# Mutating a helical minibinder against an LppX_LprAFG lipoprotein

The target is an LppX_LprAFG lipoprotein from Streptomycetaceae, possibly one domain of it: MTARGPASRRGWRRRTAVAVAGATLWFGTVACGSDEPAVETNGVEELPPDEIEERARTAATEAATVRLSGTVVAEGSAFRLDMRIGPEGGVGEVSMEDTTFELLRVGDDMYMRADAAFWETEGIPEELESDPTQKLDGKYVLVSPDDPAYAQLSGFTEKNALLESLLVLDGERTTGEESEVDGVRTIQLNAAEGDGGTLDVALEGTPYPLRLHRGGDAGDLRLTDWDQEFSLHPPADEEVVDYGDEVLPEDD

The starting binder has 67 residues: MFSEKEKEFLLSIADAFEIFLDKIEKRIEKLMKKANSGEINIILNVFASKVKKMKKLIKEFKKELKK

Modelled complex:
Amino acid sequence: MTARGPASRRGWRRRTAVAVAGATLWFGTVACGSDEPAVETNGVEELPPDEIEERARTAATEAATVRLSGTVVAEGSAFRLDMRIGPEGGVGEVSMEDTTFELLRVGDDMYMRADAAFWETEGIPEELESDPTQKLDGKYVLVSPDDPAYAQLSGFTEKNALLESLLVLDGERTTGEESEVDGVRTIQLNAAEGDGGTLDVALEGTPYPLRLHRGGDAGDLRLTDWDQEFSLHPPADEEVVDYGDEVLPEDD
Amino acid sequence: MFSEKEKEFLLSIADAFEIFLDKIEKRIEKLMKKANSGEINIILNVFASKVKKMKKLIKEFKKELKK
Repeated sequence: MTARGPASRRGWRRRTAVAVAGATLWFGTVACGSDEPAVETNGVEELPPDEIEERARTAATEAATVRLSGTVVAEGSAFRLDMRIGPEGGVGEVSMEDTTFELLRVGDDMYMRADAAFWETEGIPEELESDPTQKLDGKYVLVSPDDPAYAQLSGFTEKNALLESLLVLDGERTTGEESEVDGVRTIQLNAAEGDGGTLDVALEGTPYPLRLHRGGDAGDLRLTDWDQEFSLHPPADEEVVDYGDEVLPEDD
Repeated sequence: MFSEKEKEFLLSIADAFEIFLDKIEKRIEKLMKKANSGEINIILNVFASKVKKMKKLIKEFKKELKK
């Protein structure tokens, strides 16, 4: 079959193209150099804007997993996120300024550790760094469900809660242009003509949200790997708080 | 400009960072009490200083965000 690929970015909006010219005519018309062949869409681009948004949010809610990555800018500071979240928990990184921590939840067990760069020291000879770094770098801190931090961190590892907090559009919705995100055709949904954000909704397969340009230059988020399984493993016991003597249950 | 929902979420991120840093600080202090050499304590104090700097930055961020 014709090398496919690239032909038709255009609108699969030509519903009458299906008028099935008997089977023998299909390949003959493809050679004419129009936007053919048109790729079948899921049809959401034809819906009112509010319904496009509803389909995207429903698709996101019904998916089991997602990878959420990108930047949120607030008050001159940037937060970077890169989280994979599913029904068994989540794993990823959260950064503020020059500090990154990793967050891991497996079932009800929540773990945090500082990124390796946090433990780097400038101006200290390498032979002096090795022992304290070995005791801290790569080590996880378990966050007990009874710890106040548990409740605050659980939102990062709950897919629908996190999506609800981050997929924010503000203002009147209008349908924008067709576009592409990572080779997938999309229809853009604008809020306040873009000032309240722009959401790219997939036109191929399930109408997942794929990218949010946040309003006011407040960041750019990508949503990928929808419904793709990923593995979560608790850290090995020796990776959890390794100070020679393992952490004992203590009265606080 | 952020909606109230976004402000609450950003504040919760900042709170989570503070709690994490408090836990790290306590671990560093525990290690300092067990340390057998001044060289190890120098490195642990560098880590403690990093924690304090980050906590200050987070406190300033929360203050600005609430304005």

The binder lays two helices against a largely hydrophobic site. Target strands contribute Phe79, Met96, Phe101 and Met112, while target helices supply Phe118, Trp119, Leu153 and Phe156. Binder helix 1 runs from the target's Leu166 toward Leu136, and helix 2 returns past Trp119 toward Met96.

All structures and effects here come from computational prediction and comparison, and none is measured. Each variant is made from the template, the best binder so far, and is compared with it.

1. With F2V/F47M, predicted binding holds steady. The smaller Val2 only grazes target Ala74, which Phe2 packs against. In helix 2, Met47 retains the phenylalanine's contacts with target Trp119 and Leu136 and exchanges Thr121 for Thr133. A flexible hydrophobic side chain appears to be an adequate substitute for the ring. The template is unchanged.

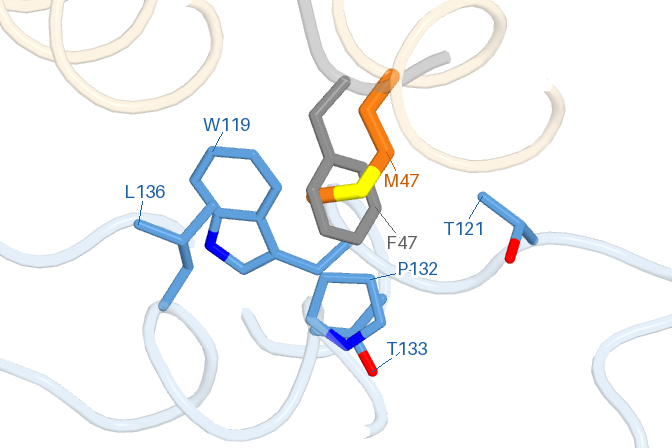
F47M beside target Trp119, Thr121, Thr133 and Leu136, with the old side chain gray, the new one orange and target residues blue. The close-ups each come from a single predicted structure, whose polar contacts are dashed; the text goes by what most predictions agree on, which may be fewer bonds.

2. The modelled interaction between the target and the A16E/F20L/I24V variant suffers, and no reliable pose emerges. In the template, these helix 1 residues meet hydrophobic parts of the target: Ala16 touches Leu153, Phe20 lies against Phe101 and Met112, and Ile24 touches Trp119. Burying a carboxylate while shrinking two side chains is probably costly, although the three effects cannot be separated. The variant is discarded.

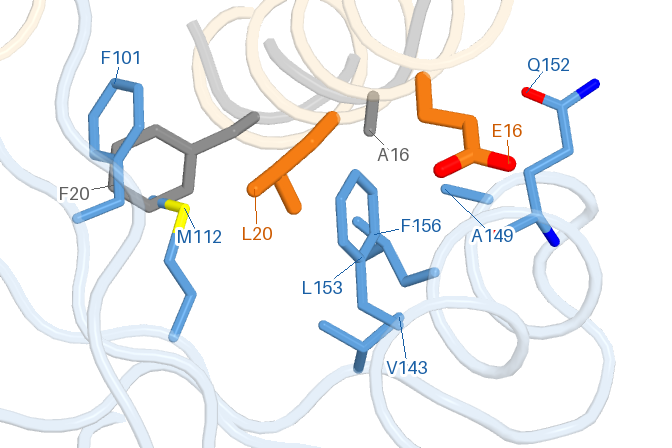
F20L and A16E near target Phe101, Met112, Leu153 and Phe156.

3. For K50I/E64A, predicted affinity goes down, and the binder cannot be placed with confidence. Lys50, in helix 2, hydrogen-bonds to the target backbone at Phe118 and Glu120, which an isoleucine side chain cannot do. Removing Glu64 should ease repulsion from target Glu75, so the lost hydrogen bonds are the likelier cause. Neither mutation is kept.

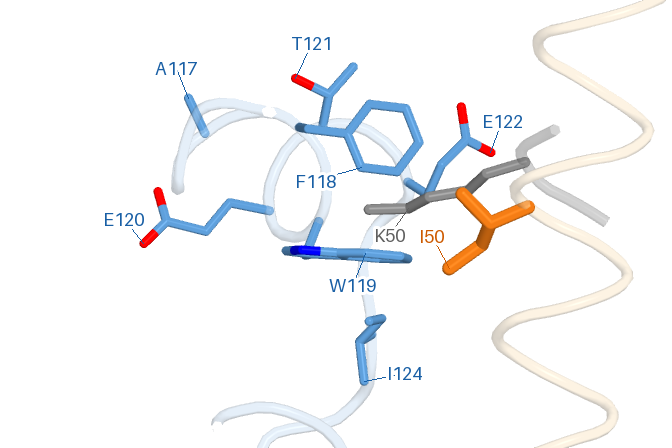
K50I beside target Phe118, Trp119 and Glu120.

4. Carrying A16L alone, the binder is predicted to perform like the template. Alanine touches only target Leu153, whereas leucine also reaches Met110, Met112 and Phe156. There is evidently room for a larger hydrophobic group, but the extra packing brings no clear advantage. Ala16 stays.

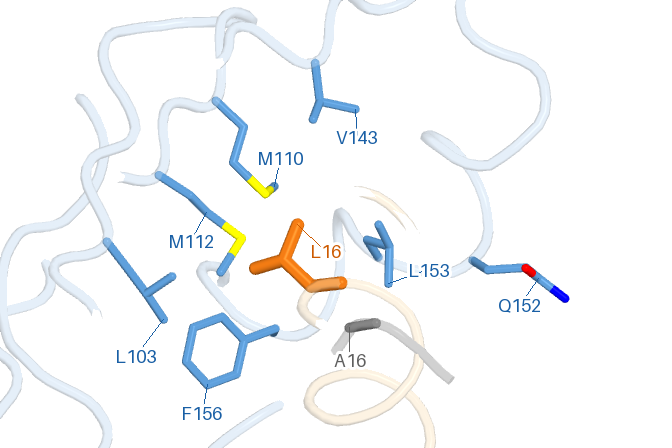
A16L among target Met110, Met112, Leu153 and Phe156.

5. With F9K/D15S/F17L in place, the target is expected to be engaged worse than by the template, and the pose is uncertain. All three positions lie in helix 1. Phe9 packs against target Phe156, Leu162 and Leu166, Asp15 touches Gln152, and Phe17 covers Val94, Met96 and Phe101. A charged lysine in the hydrophobic patch around position 9 is a plausible cause, though the other mutations may contribute. The template stands.

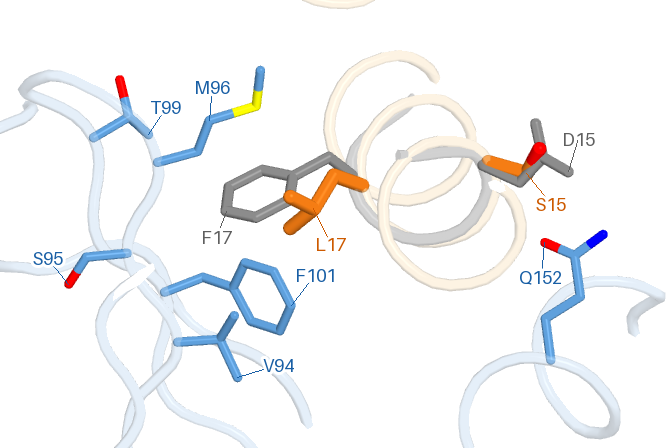
F17L and D15S, overlaid on the template's pose, near target Val94, Met96, Phe101 and Gln152.

6. In the F47Y/K50R variant, the predicted interaction with the target is strengthened. Tyr47 preserves the ring's packing on target Trp119, Thr121 and Leu136, and its hydroxyl adds hydrogen bonds to Thr133 and the Trp119 backbone. Arg50 maintains the lysine's bonds to the target backbone at Phe118 and Glu120. Adding polar contacts without giving up packing may explain the gain, but neither mutation is tested alone. This variant becomes the template.

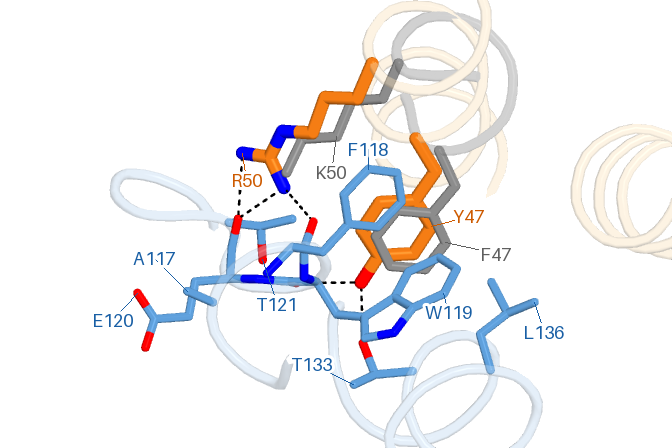
F47Y and K50R beside target Phe118, Trp119, Glu120 and Thr133.

7. With L31R/F61T, modelled binding stays about the same. In helix 1, Arg31 trades the leucine's packing on target Leu136 for a hydrogen bond to the Thr133 backbone. In helix 2, Thr61 gives up target Ala74, keeps Met96, touches Phe79 and hydrogen-bonds to Ser77. Both positions seem able to accept a polar residue that finds a partner. Neither mutation is carried forward.

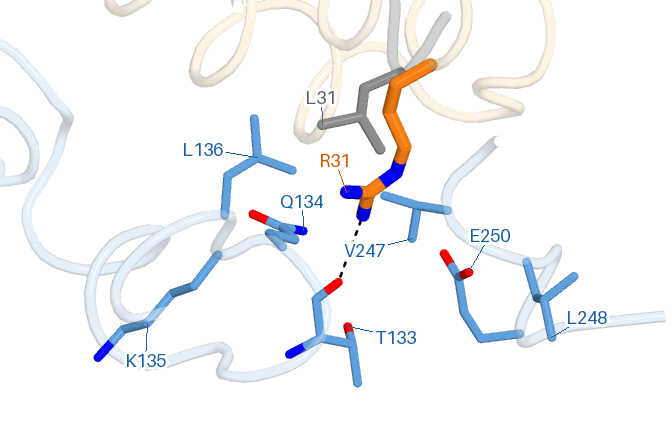
L31R near target Thr133, Lys135 and Leu136.

8. The computed interaction between the target and the F9I/S12N variant benefits. Ile9 remains against target Phe156, Leu162 and Ser165, losing Leu166 and gaining Gly155. One helical turn away, Asn12 touches target Gln152, as serine does. An aliphatic side chain may fit the patch at position 9 better than a ring, but these modest contact changes do not settle which mutation helps. Both enter the template.

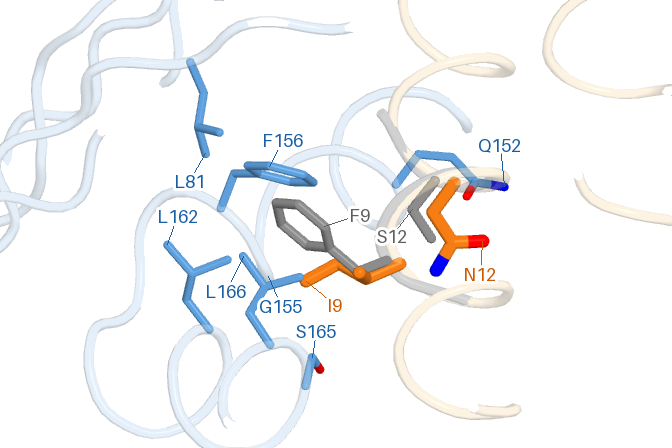
F9I and S12N near target Gln152, Gly155, Phe156 and Leu162.

9. For I40Q/V51W, predicted affinity falls sharply, with no dependable pose. In the template's helix 2, Ile40 rests on target Pro132 and Val51 on Phe118. Tryptophan may be too bulky for the space beside Phe118, and glutamine is a polar replacement at a nonpolar contact. Either could be responsible, and both are dropped.

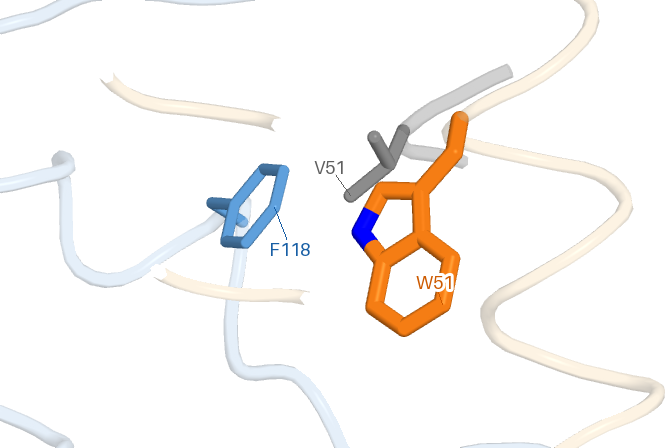
V51W beside target Phe118.

10. Carrying L21F/I40N, the binder is predicted to underperform the template. In helix 1, Phe21 keeps the leucine's contact with target Phe101 and adds Phe118. Asn40, however, loses target Pro132 and only brushes Leu128. Both variants with an amide at position 40 fare worse, suggesting a preference for a hydrophobic residue there, although crowding by Phe21 is also possible. The template is retained.

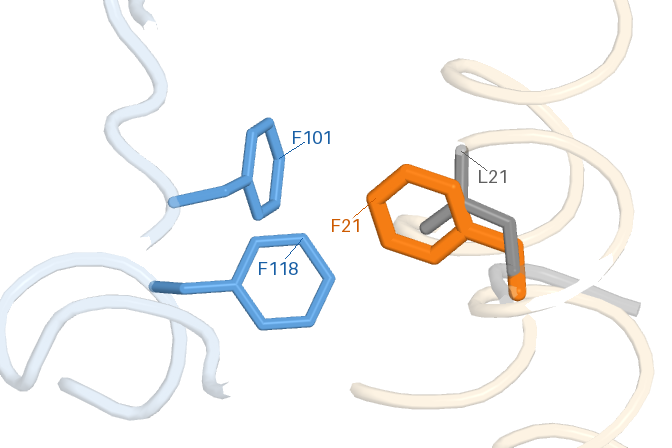
L21F with target Phe101 and Phe118.

11. With F17Y/E64D in place, the target is expected to be engaged far worse than by the template, and no convincing pose is found. Phe17 sits against target Val94, Phe101 and Met112, where an added hydroxyl would probably be cramped and lack a partner. Aspartate shortens the side chain that touches target Ala74 and Glu75, keeps its negative charge and is less favorable in a helix. The variant is set aside.

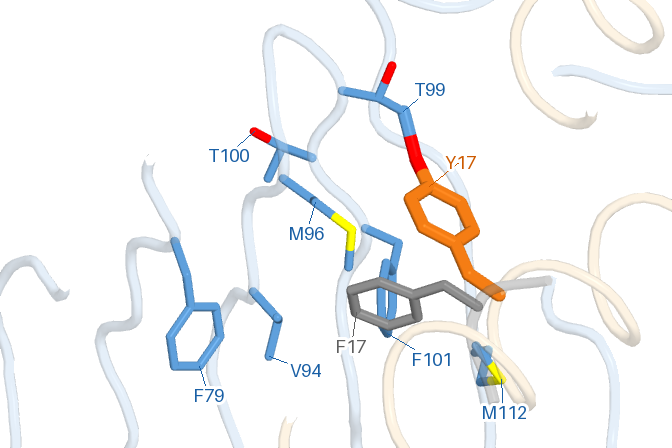
F17Y among target Val94, Met96, Phe101 and Met112.

12. In the F2Y/K53H variant, the modelled interaction with the target is weakened. Tyr2, in the N-terminal loop, keeps contact with target Val72 and Arg214 and adds hydrogen bonds to the backbone of Val73 and Ala218. His53 bonds to target Glu97, whereas Lys53 has no stable partner. Elsewhere, binder Ala14 gains target Phe79, but Ile13 loses it, and Ile43 loses target Leu128. The new bonds may come at the price of disturbed packing. Neither mutation is adopted.

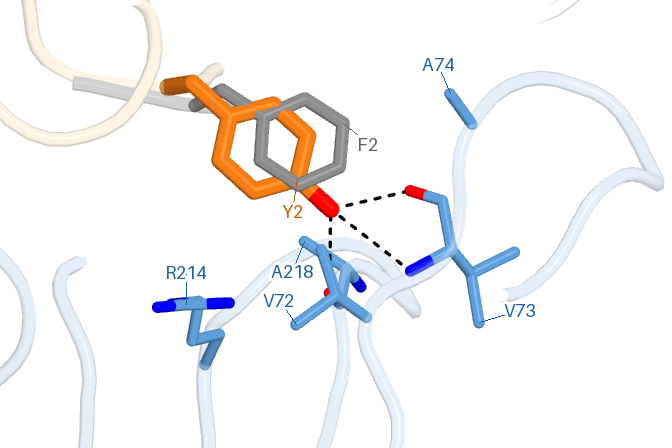
F2Y near target Val72, Val73, Arg214 and Ala218.

13. With I9E/I58M, predicted binding weakens greatly, and the pose becomes unreliable. Ile58 packs on target Met96, and methionine at least preserves its hydrophobic character. Glutamate at position 9 instead brings a charge to the surface formed by target Phe156 and Leu162. Together with the Lys9 variant, this suggests that the patch disfavors charge of either sign. The template stays as it is.

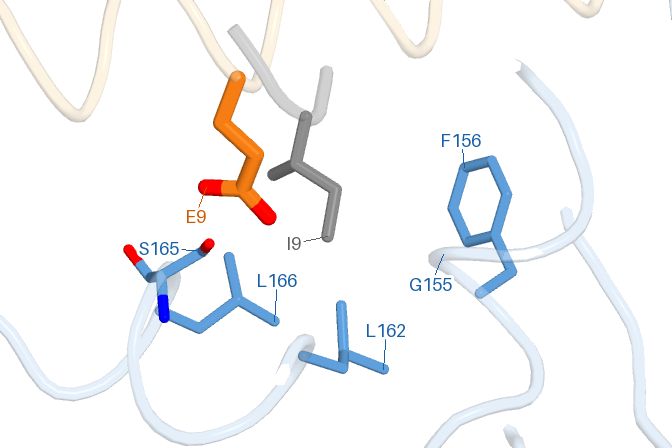
I9E beside target Phe156, Leu162 and Leu166.

14. The predicted interaction between the target and the M54A variant benefits. Met54, in helix 2, touches target Met96, Thr99 and Phe101, while alanine touches only Thr99. The gain belongs to this single mutation, yet the contacts do not explain it. Alanine may relieve crowding or avoid the cost of immobilizing a flexible side chain. Ala54 joins the template.

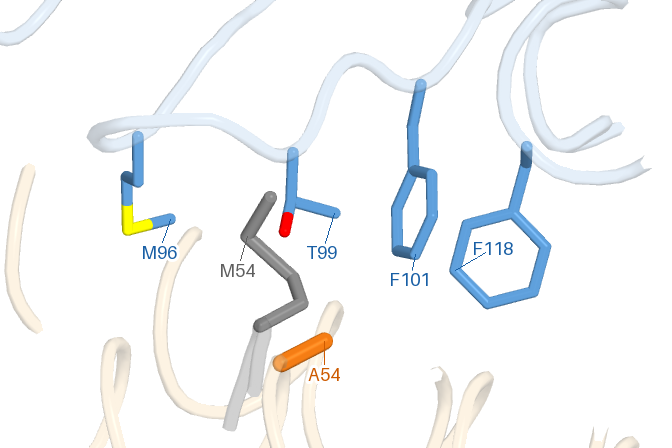
M54A near target Met96, Thr99 and Phe101.

15. For I9L/F17V/L57Y, predicted affinity goes up. Leu9 keeps the isoleucine's contacts and recovers target Leu166. Val17 still meets target Met96, Phe101 and Met112, while binder Ile13 takes over its contact with Val94. In helix 2, Leu57 touches only target Glu97, but Tyr57 also packs on Ser77 and Met96 and hydrogen-bonds to the Ala78 backbone. Binder Lys53 gains a salt bridge to target Asp98, although binder Ile24 and Phe61 lose target Trp119 and Met96, respectively. No mutation can be credited alone, and all three are kept.

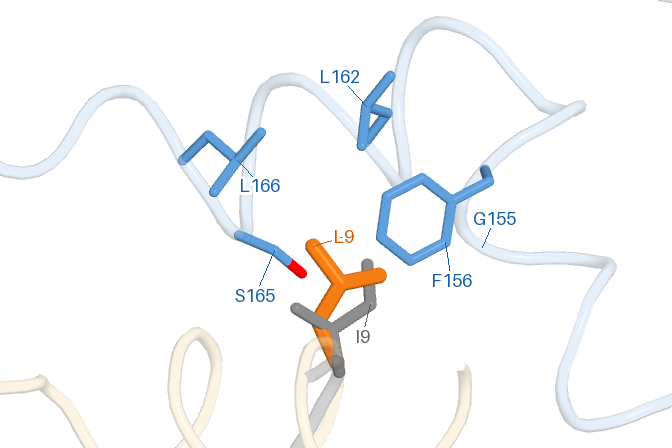
I9L among target Gly155, Phe156, Leu162 and Leu166.

The best design overall carries F9L/S12N/F17V/F47Y/K50R/M54A/L57Y. It is predicted to bind far better than the starting binder, and its interface is modelled with confidence.

Its sequence is: MFSEKEKELLLNIADAVEIFLDKIEKRIEKLMKKANSGEINIILNVYASRVKKAKKYIKEFKKELKK

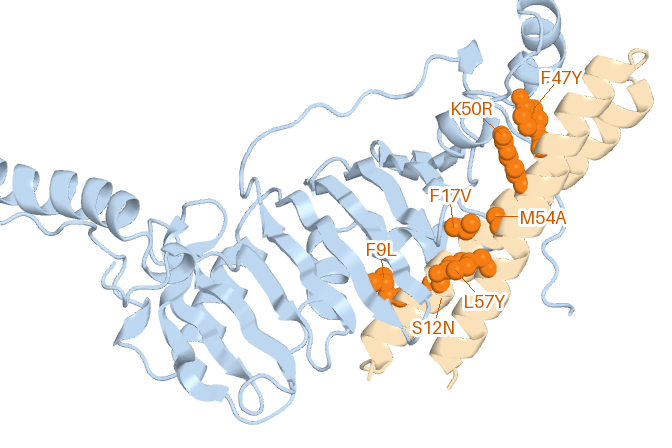
The final complex, with the target pale blue, the binder pale orange and side chains that differ from the start shown as orange spheres.

Against this target, the predictions favor a hydrophobic face on binder helix 1. Position 9 suits leucine or isoleucine against target Phe156 and Leu162, while Ile13, Val17 and Phe20 cover the target strands around Phe79, Phe101 and Met112. Position 17 need not be aromatic, and position 16 accepts alanine or leucine.

On helix 2, the predictions favor side chains that both pack and hydrogen-bond to the target backbone: Tyr47 at Trp119, Arg50 at Phe118 and Glu120, and Tyr57 at Ala78. They also favor a small residue at 54 and retaining Ile40 and Val51. At the edges, binder Lys5, Glu6, Lys23 and Lys53 form modelled salt bridges with target Glu164, Arg214, Asp147 and Asp98, respectively.

The predictions argue against charge at 9 or 16, tyrosine at 17, amides at 40, loss of the hydrogen-bond donor at 50 and a bulky ring at 51, though each warning rests on variants with several mutations. Additional contacts do not by themselves guarantee better predicted binding.